Nanobody substitutions at the interface with a bacterial DUF433 protein

The target is a bacterial DUF433 domain-containing protein. The site is largely helical, with contributions from a short loop and the C-terminal tail.

Target sequence: MQLEDYLEFINPNEIRLKGHRIGIEDIIKYYLDGYTPEQILQELPTLNLEKIYAVITYYLQNRSAMDAYLLRLWKQREQHYQEFITHPSPLRQRLQAVKQQREQEKLKHESSVSP

Starting nanobody (VHH) sequence: QVQLQESGGGLVQPGGSLRLSCAASGFNIFLSRMYWVRQAPEKGLEWVSTIESFDFRTYYKDSVKGRFTVSRDNAKNTLYLQMNSLKPEDAAQYYCAKRKPGAPLGYLDLPDYYYRGQGTQVTVSS

Modelled complex:
């Protein structure tokens, strides 16, 4: 079985995990933030470790191309984000506030969990 | 390999402004969730701000929201914290931080789980 068997190359700017609506960047961002595959599975429980490891391994084998791919995605998302904050709908404002609140609560409560 | 170096601190009057810089090496800053934390004398580390890697969301401690802005310059691999309307309670040693590989989730106030630099001092006095 080859690593590419786990992936779906839709176009040069969209690589997804086969059988899922998840772009590989959603897994790779956790990996680059220091998450273990088990911690990634906790965030994305519809996956399994085999698929998570396959995406990470593909990234590591293709770092130069994958970093360029991620930069292109980042630039696209930055443009859309700037449009969003400049012309926010009421729904988008509520969603942004909810995500910001969840991140703050996550950070405030993370020290209360004793390992 | 991962290295962070903070700069831009100094002495300002209440209401003044500073921009802190965090030069990063050993990783691509635009691919990484980054934090600003601070520590006042005889206090623990306090979370100040987060900037996400791909969704560009920023988060701020309530007491600094509207006054502080986190940003980055990908060409310089540098994170910034623009601090406006500074108050005496903002005086602290400021650090940028990146979570270490495999660190347990939820331990921002435990420095063994984060890369950070030596910090840069912000002093607010008249």
């Amino acid at each position: 079985m080859q690593l590419e068997d786990y992936l779906e190359f839709i176009n040069p700017n969209e690589i997804r995990l086969k059988g899922h609506r998840i772009g590989i960047e959603d897994i790779i961002k956790y990996y680059l933030d220091g998450y273990t595959p088990e911690q990634i599975l906790q965030e994305l429980p519809t996956l399994n470790l085999e698929k998570i490891y396959a995406v990470i391994t593909y990234y590591l084998q293709n770092r130069s191309a994958m970093d360029a791919y991620l930069l292109r995605l980042w630039k696209q998302r930055e443009q859309h984000y700037q449009e969003f904050i400049t012309h926010p709908s009421p729904l988008r404002q509520r969603l942004q506030a909810v995500k910001q609140q969840r991140e703050q609560e996550k950070l405030k409560h993370e020290s209360s969990v004793s390992p | 390999q991962v290295q962070l170096q903070e700069s831009g601190g100094g002495l300002v009057q209440p209401g003044g402004s500073l921009r802190l810089s965090c030069a990063a090496s050993g990783f691509n800053i635009f691919l990484s969730r980054m934090y600003w934390v601070r520590q006042a004398p005889e206090k623990g580390l306090e979370w100040v701000s987060t900037i996400e890697s791909f969704d560009f969301r920023t988060y701020y401690k309530d007491s600094v929201k509207g006054r502080f802005t986190v940003s980055r310059d990908n060409a310089k691999n540098t994170l910034y914290l623009q601090m406006n309307s500074l108050k005496p309670e903002d005086a602290a040693q400021y650090y940028c931080a990146k979570r270490k590989p495999g660190a347990p989730l939820g331990y921002l106030d435990l420095p063994d789980y984060y890369y950070r630099g030596q910090g840069t001092q912000v002093t607010v006095s008249s």

All structures here are modeled, and every effect on binding is a prediction drawn from them rather than a measurement. Residues are numbered sequentially along each chain, without an antibody numbering scheme. Each variant carries substitutions in the nanobody and is compared with the current lead, the best design up to that point.

1. Asp109 to Phe, in CDR3, is predicted to improve binding. The aspartate has no steady partner, whereas the phenylalanine grazes target Leu107 and Ser111. With so little new packing, part of the benefit may come from removing a negative charge near a stretch that includes target Glu110. This variant becomes the current lead.

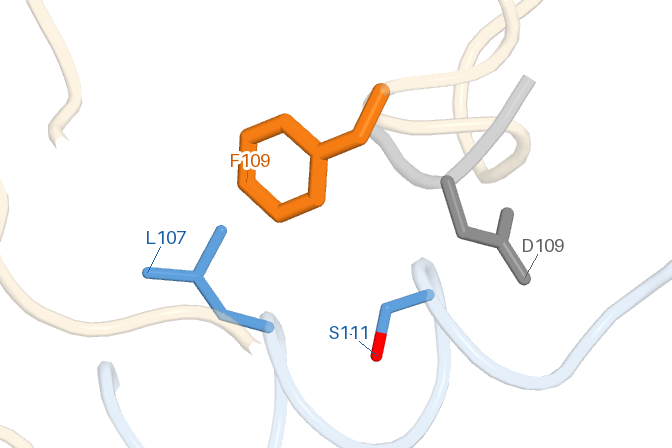
Asp109 to Phe beside target Leu107 and Ser111, with the old side chain in gray, the new one in orange and target residues in blue. Dashes in these pictures mark polar contacts in a single prediction; the description keeps to bonds found in a majority of the models.

2. Tyr107 to Ala and Leu108 to Lys, made together in CDR3, are predicted to stabilize the complex. Binder position 107 only brushes target Glu110 before and after. The lysine keeps the leucine's packing against target Glu110 and also reaches Ser111. A positive charge plausibly suits that acidic neighbor, but the two effects cannot be separated. Both substitutions are carried forward.

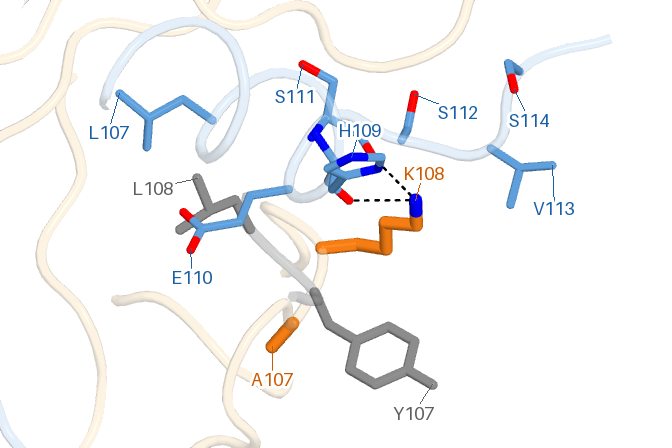
Tyr107 to Ala and Leu108 to Lys, with target Leu107 and His109 through Ser114.

3. Ser53 to Tyr, in CDR2, is predicted to impair binding. The serine's backbone hydrogen-bonds to target Trp74; the tyrosine instead lies against target Lys29 and Asp33 and bonds to the Lys29 backbone. Binder Arg33 trades its backbone hydrogen bond to target Asp33 for a salt bridge, and binder Phe54 leaves target Trp74. The new contacts apparently do not repay those displaced, and Ser53 stays.

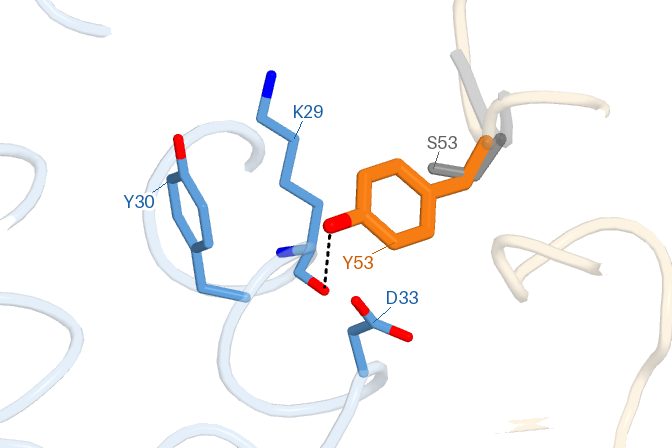
Ser53 to Tyr, with target Lys29, Tyr30 and Asp33.

4. Lys108 to Glu, in CDR3, is predicted to be strongly deleterious. The side chain moves from target Glu110 and Ser111 to Val113, while binder Tyr35 and Trp47 lose contact with target Leu107. Repulsion from target Glu110 is a likely cause, consistent with leucine and lysine both resting against it. The current lead keeps the lysine.

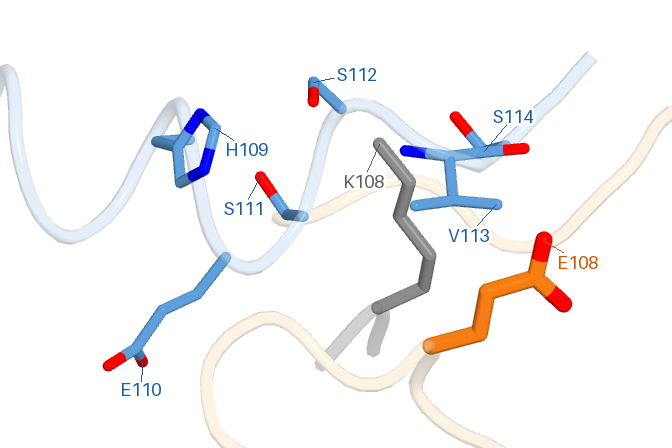
Lys108 to Glu, with target His109 through Ser114.

5. Tyr59 to His, in CDR2, is predicted to be neutral. The smaller ring stays against target Glu103 and exchanges Gln100 for Leu107. Elsewhere, binder Asp62 gains a salt bridge to target Lys108, and the backbone of binder Tyr60 loses a hydrogen bond to target Gln100. Gains and losses seem to balance, and the substitution is not adopted.

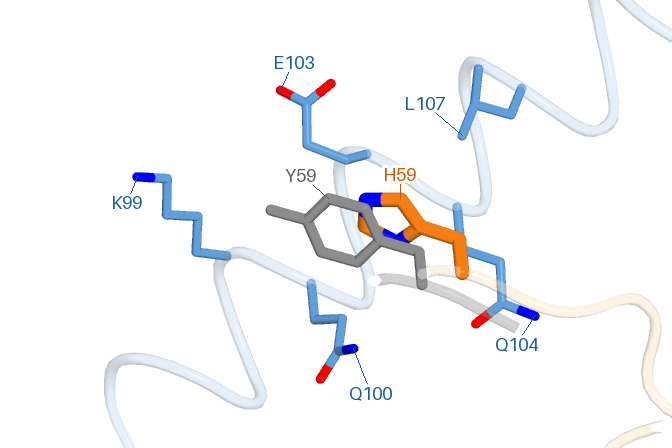
Tyr59 to His, with target Gln100, Glu103, Leu107 and their neighbors.

6. Ser32 to Tyr, in CDR1, is predicted to destabilize the complex. The serine makes only light contact with target Asp33, while the tyrosine rests on target Leu32 and hydrogen-bonds to Arg63. However, binder Leu31 loses target Leu32, and the backbone bond from binder Arg33 to target Asp33 disappears. The ring probably makes room at its neighbors' expense, and the variant is set aside.

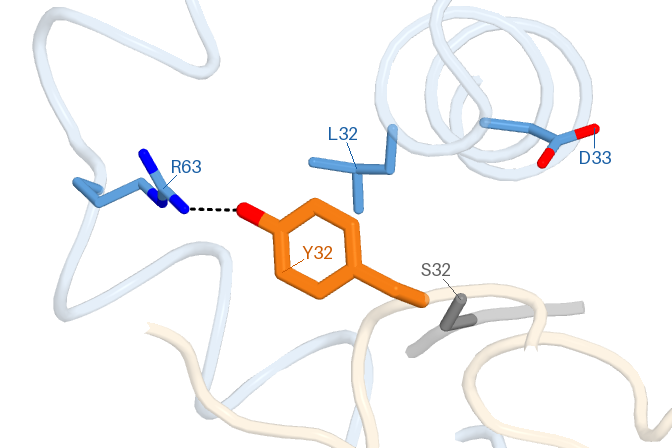
Ser32 to Tyr, with target Leu32, Asp33 and Arg63.

7. Ser53 to Asn, in CDR2, is predicted to be deleterious. Like tyrosine at this position, asparagine gives up the bond to target Trp74 and engages Lys29 and its backbone. Binder Arg33 again swaps its backbone bond to target Asp33 for a salt bridge. Two quite different side chains thus cause similar rearrangements, which suggests that the position suits the small serine. It is retained.

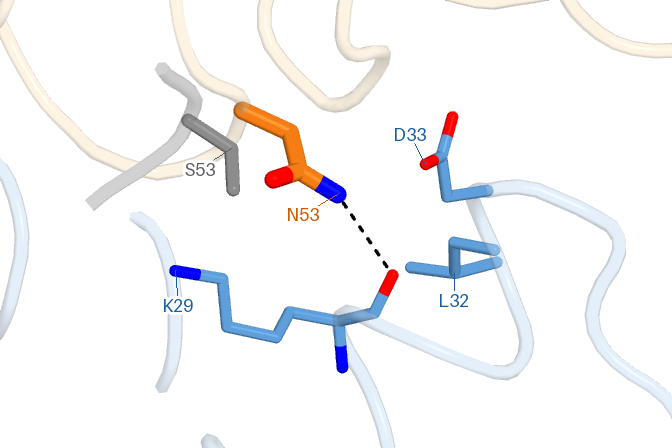
Ser53 to Asn, with target Lys29, Leu32 and Asp33.

8. Ser32 to Phe, in CDR1, is predicted to impair binding severely. The ring meets target Leu32, as the tyrosine does, and binder Arg33 again loses its backbone bond to target Asp33. Binder Phe30 also parts from target Trp74. Phenylalanine has no hydroxyl to offer target Arg63, which may help explain the larger penalty. The current lead is unchanged.

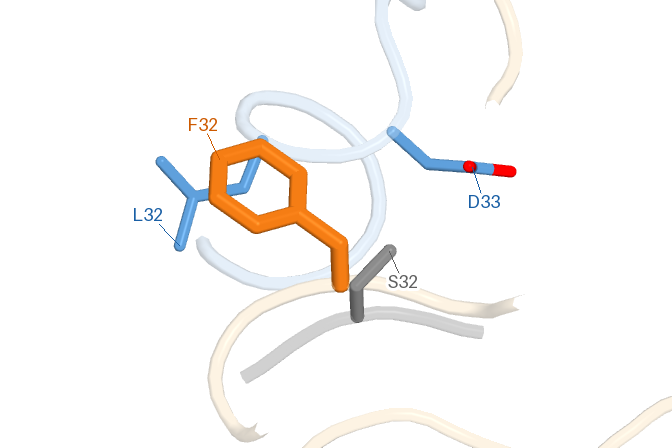
Ser32 to Phe, with target Leu32 and Asp33.

9. Ser32 to Thr, in CDR1, is predicted to leave binding essentially unchanged. Threonine keeps the glancing contact with target Asp33, adds one with Leu32, and spares the backbone bond from binder Arg33. Together with the aromatic variants, this suggests that the position mainly needs to be small. Ser32 remains.

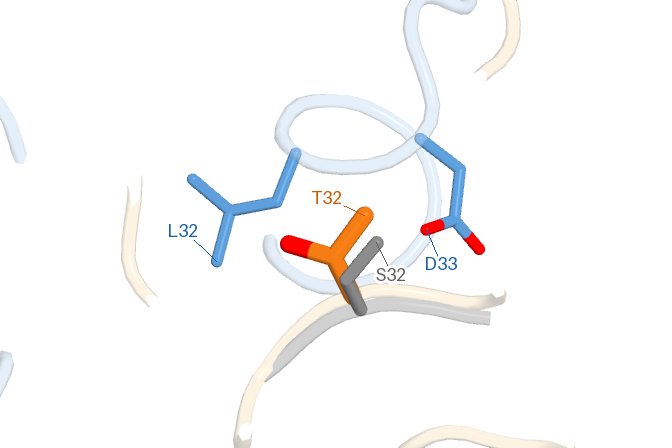
Ser32 to Thr, with target Leu32 and Asp33.

10. Phe56 to Gly, in CDR2, is predicted to be beneficial. The phenylalanine lies across target Trp74, Arg77, Glu78 and Tyr81, and glycine only skims the last two. Meanwhile, binder Phe30 gains target Lys75 and Glu78, and binder Leu31 exchanges target Leu32 for Asp67. Removing the ring may let CDR1 settle better along this helix, outweighing the lost packing. This variant becomes the current lead.

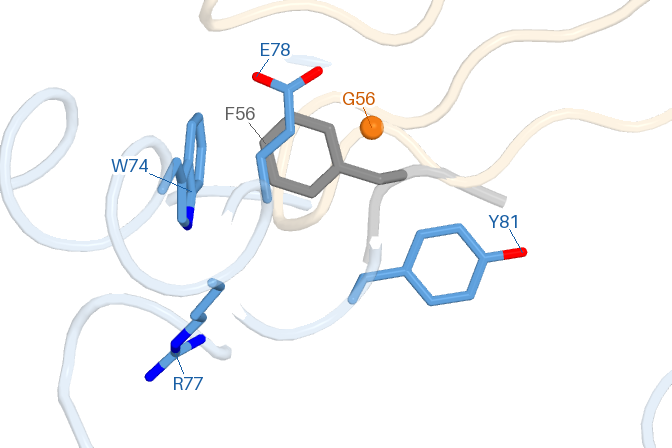
Phe56 to Gly, with target Trp74, Arg77, Glu78 and Tyr81.

11. Phe30 to Glu, in CDR1, is predicted to destabilize the complex greatly. The ring covers target Leu71, Trp74, Lys75 and Glu78, of which glutamate keeps only Leu71. The nanobody shifts, and its CDR2 forms new polar contacts with target Lys29. A carboxylate is probably a poor match for a partly nonpolar patch bordered by target Glu78. Phe30 is kept.

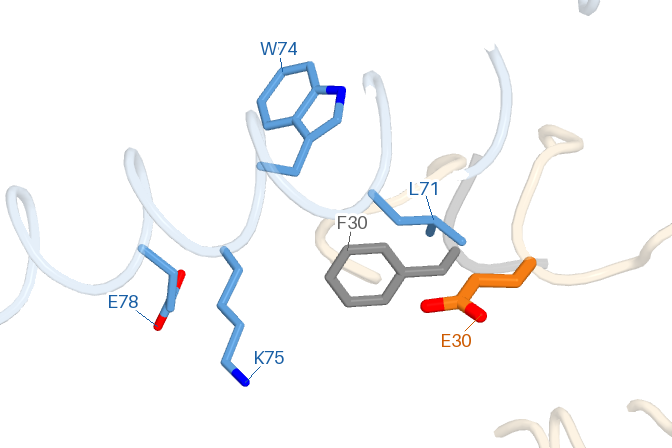
Phe30 to Glu, with target Leu71, Trp74, Lys75 and Glu78.

12. Tyr59 to Asn, in CDR2, is predicted to improve binding. Packing moves from target Gln100 and Glu103 to Leu107, and binder Trp47 loses target Gln104. Histidine also reaches target Leu107 without a predicted gain, so that contact alone does not explain the result. A more compact side chain may simply fit better beside the helix. Asn59 joins the current lead.

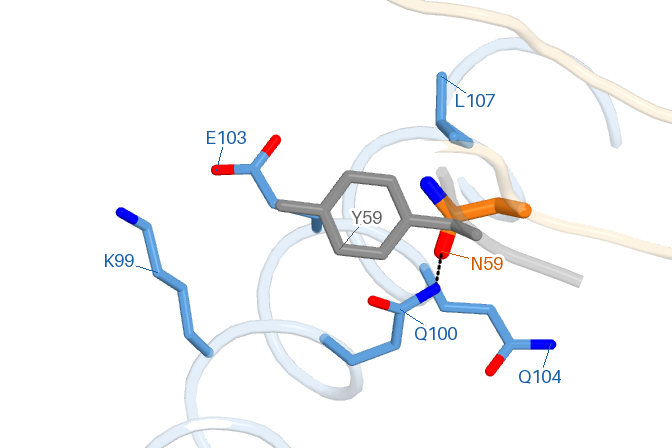
Tyr59 to Asn, with target Gln100, Glu103, Leu107 and their neighbors.

13. Leu31 to Val, in CDR1, is predicted to be highly deleterious. Leucine sits among target Asp67, Leu70 and Leu71. With valine, the nanobody cannot be placed reliably, so no new contacts can be described. The shorter, beta-branched side chain may fail to reach this patch even though it is also hydrophobic. Leu31 stays.

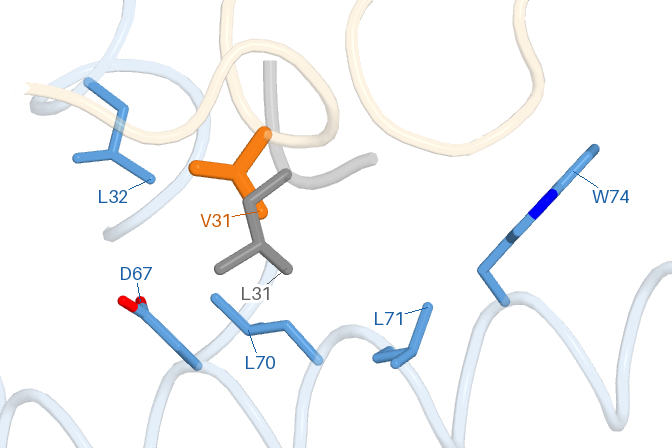
Leu31 to Val, with target Leu32, Asp67, Leu70, Leu71 and Trp74.

14. Leu31 to Gly, in CDR1, is predicted to impair binding sharply. The model again yields no dependable arrangement of the complex. Glycine has no side chain to set against target Leu70 and Leu71, and it may also loosen the loop. Both replacements point to a need for leucine's nonpolar reach, and neither is carried forward.

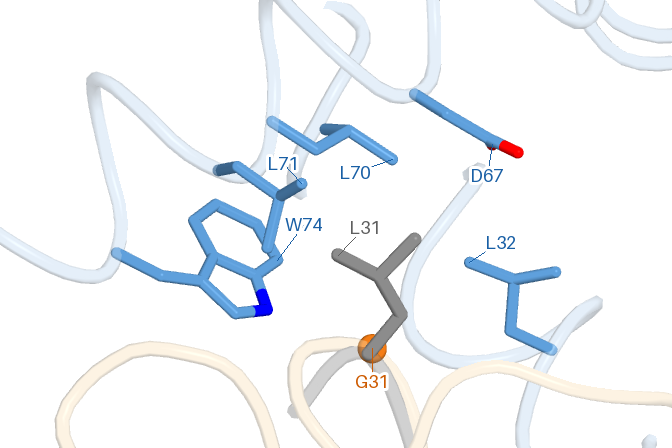
Leu31 to Gly, overlaid on the earlier design's pose, with target Leu32, Asp67, Leu70, Leu71 and Trp74.

15. Phe54 to Thr, in CDR2, is predicted to be neutral. Threonine maintains contact with target Trp74 and adds Lys29, but the nanobody shifts and its Phe30 loses target Trp74 and Lys75. An aromatic ring appears dispensable here, perhaps because the changes offset one another. The current lead retains Phe54.

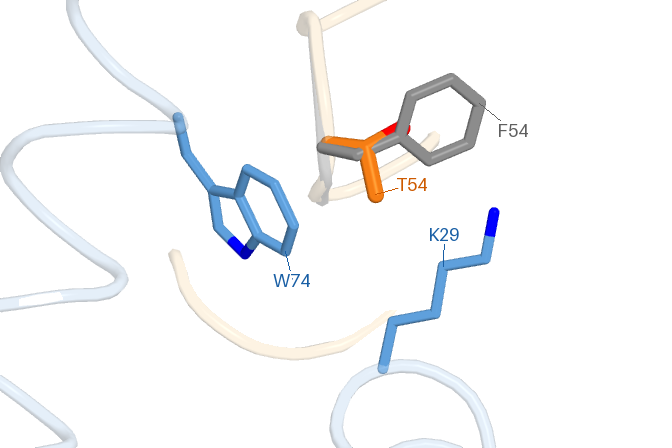
Phe54 to Thr, with target Lys29 and Trp74.

16. Pro101 to Trp, in CDR3, is predicted to have no appreciable effect on binding. Proline just reaches target Gly34, whereas tryptophan lies against Gly34 and Thr36. The added contact with this loop brings no computed advantage, for reasons the contacts do not reveal. Pro101 is kept.

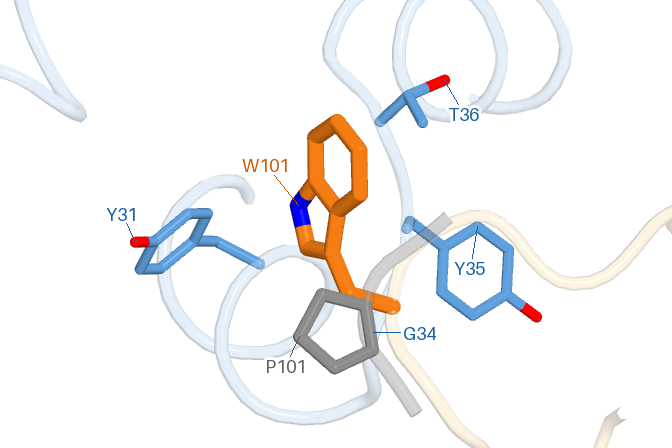
Pro101 to Trp, with target Tyr31, Gly34, Tyr35 and Thr36.

17. Leu105 to His, in CDR3, is predicted to destabilize the complex markedly. Leucine fits against target Tyr35 and Gln39, and histidine keeps only Tyr35. A flat, polar ring probably fills this space less well than a branched hydrocarbon and costs more to strip of water. The substitution is not adopted.

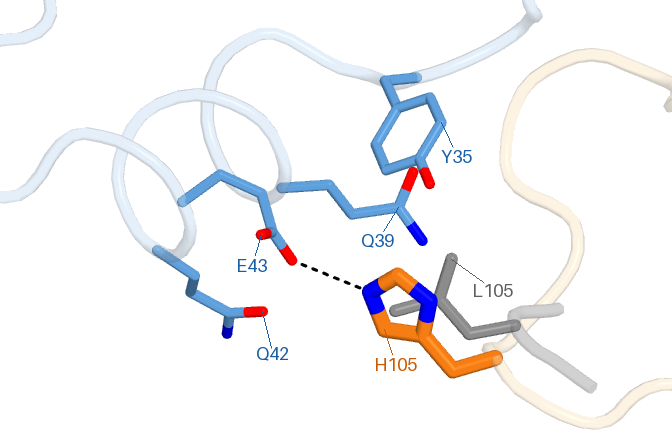
Leu105 to His, with target Tyr35, Gln39, Gln42 and Glu43.

The highest-ranked design is variant 12, which carries Phe56 to Gly, Tyr59 to Asn, Tyr107 to Ala, Leu108 to Lys and Asp109 to Phe. It is predicted to bind far better than the starting nanobody, and its interface is modeled with confidence.

Final nanobody sequence: QVQLQESGGGLVQPGGSLRLSCAASGFNIFLSRMYWVRQAPEKGLEWVSTIESFDGRTNYKDSVKGRFTVSRDNAKNTLYLQMNSLKPEDAAQYYCAKRKPGAPLGAKFLPDYYYRGQGTQVTVSS

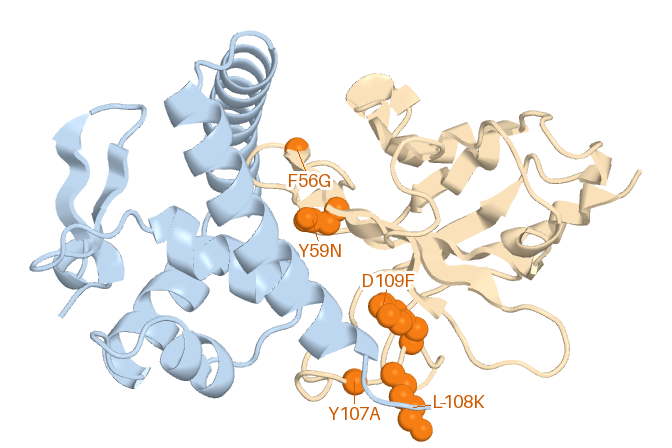
The final complex, with the target in pale blue, the binder in pale orange and the side chains that differ from the start as orange spheres.

For this target, the predictions favor a binder with well-fitted nonpolar anchors: an aromatic ring at position 30 and leucine at 31 against the target helix spanning Asp67 to Glu78, and leucine at 105 against target Tyr35 and Gln39. Between these anchors, binder Arg33, Lys98, Arg99 and Gly102 hydrogen-bond to target Leu32 through Gly34, largely using backbone groups. Small residues at binder positions 32 and 53 appear to preserve that arrangement.

The predictions also favor glycine over phenylalanine at binder position 56, asparagine over tyrosine at 59, and phenylalanine over aspartate at 109, along with the pairing of Ala107 and Lys108 near the target's C-terminal end. They disfavor glutamate at binder position 30 or 108, a shortened side chain at 31, histidine at 105, aromatic rings at 32 and larger residues at 53, even when the replacement makes new contacts of its own.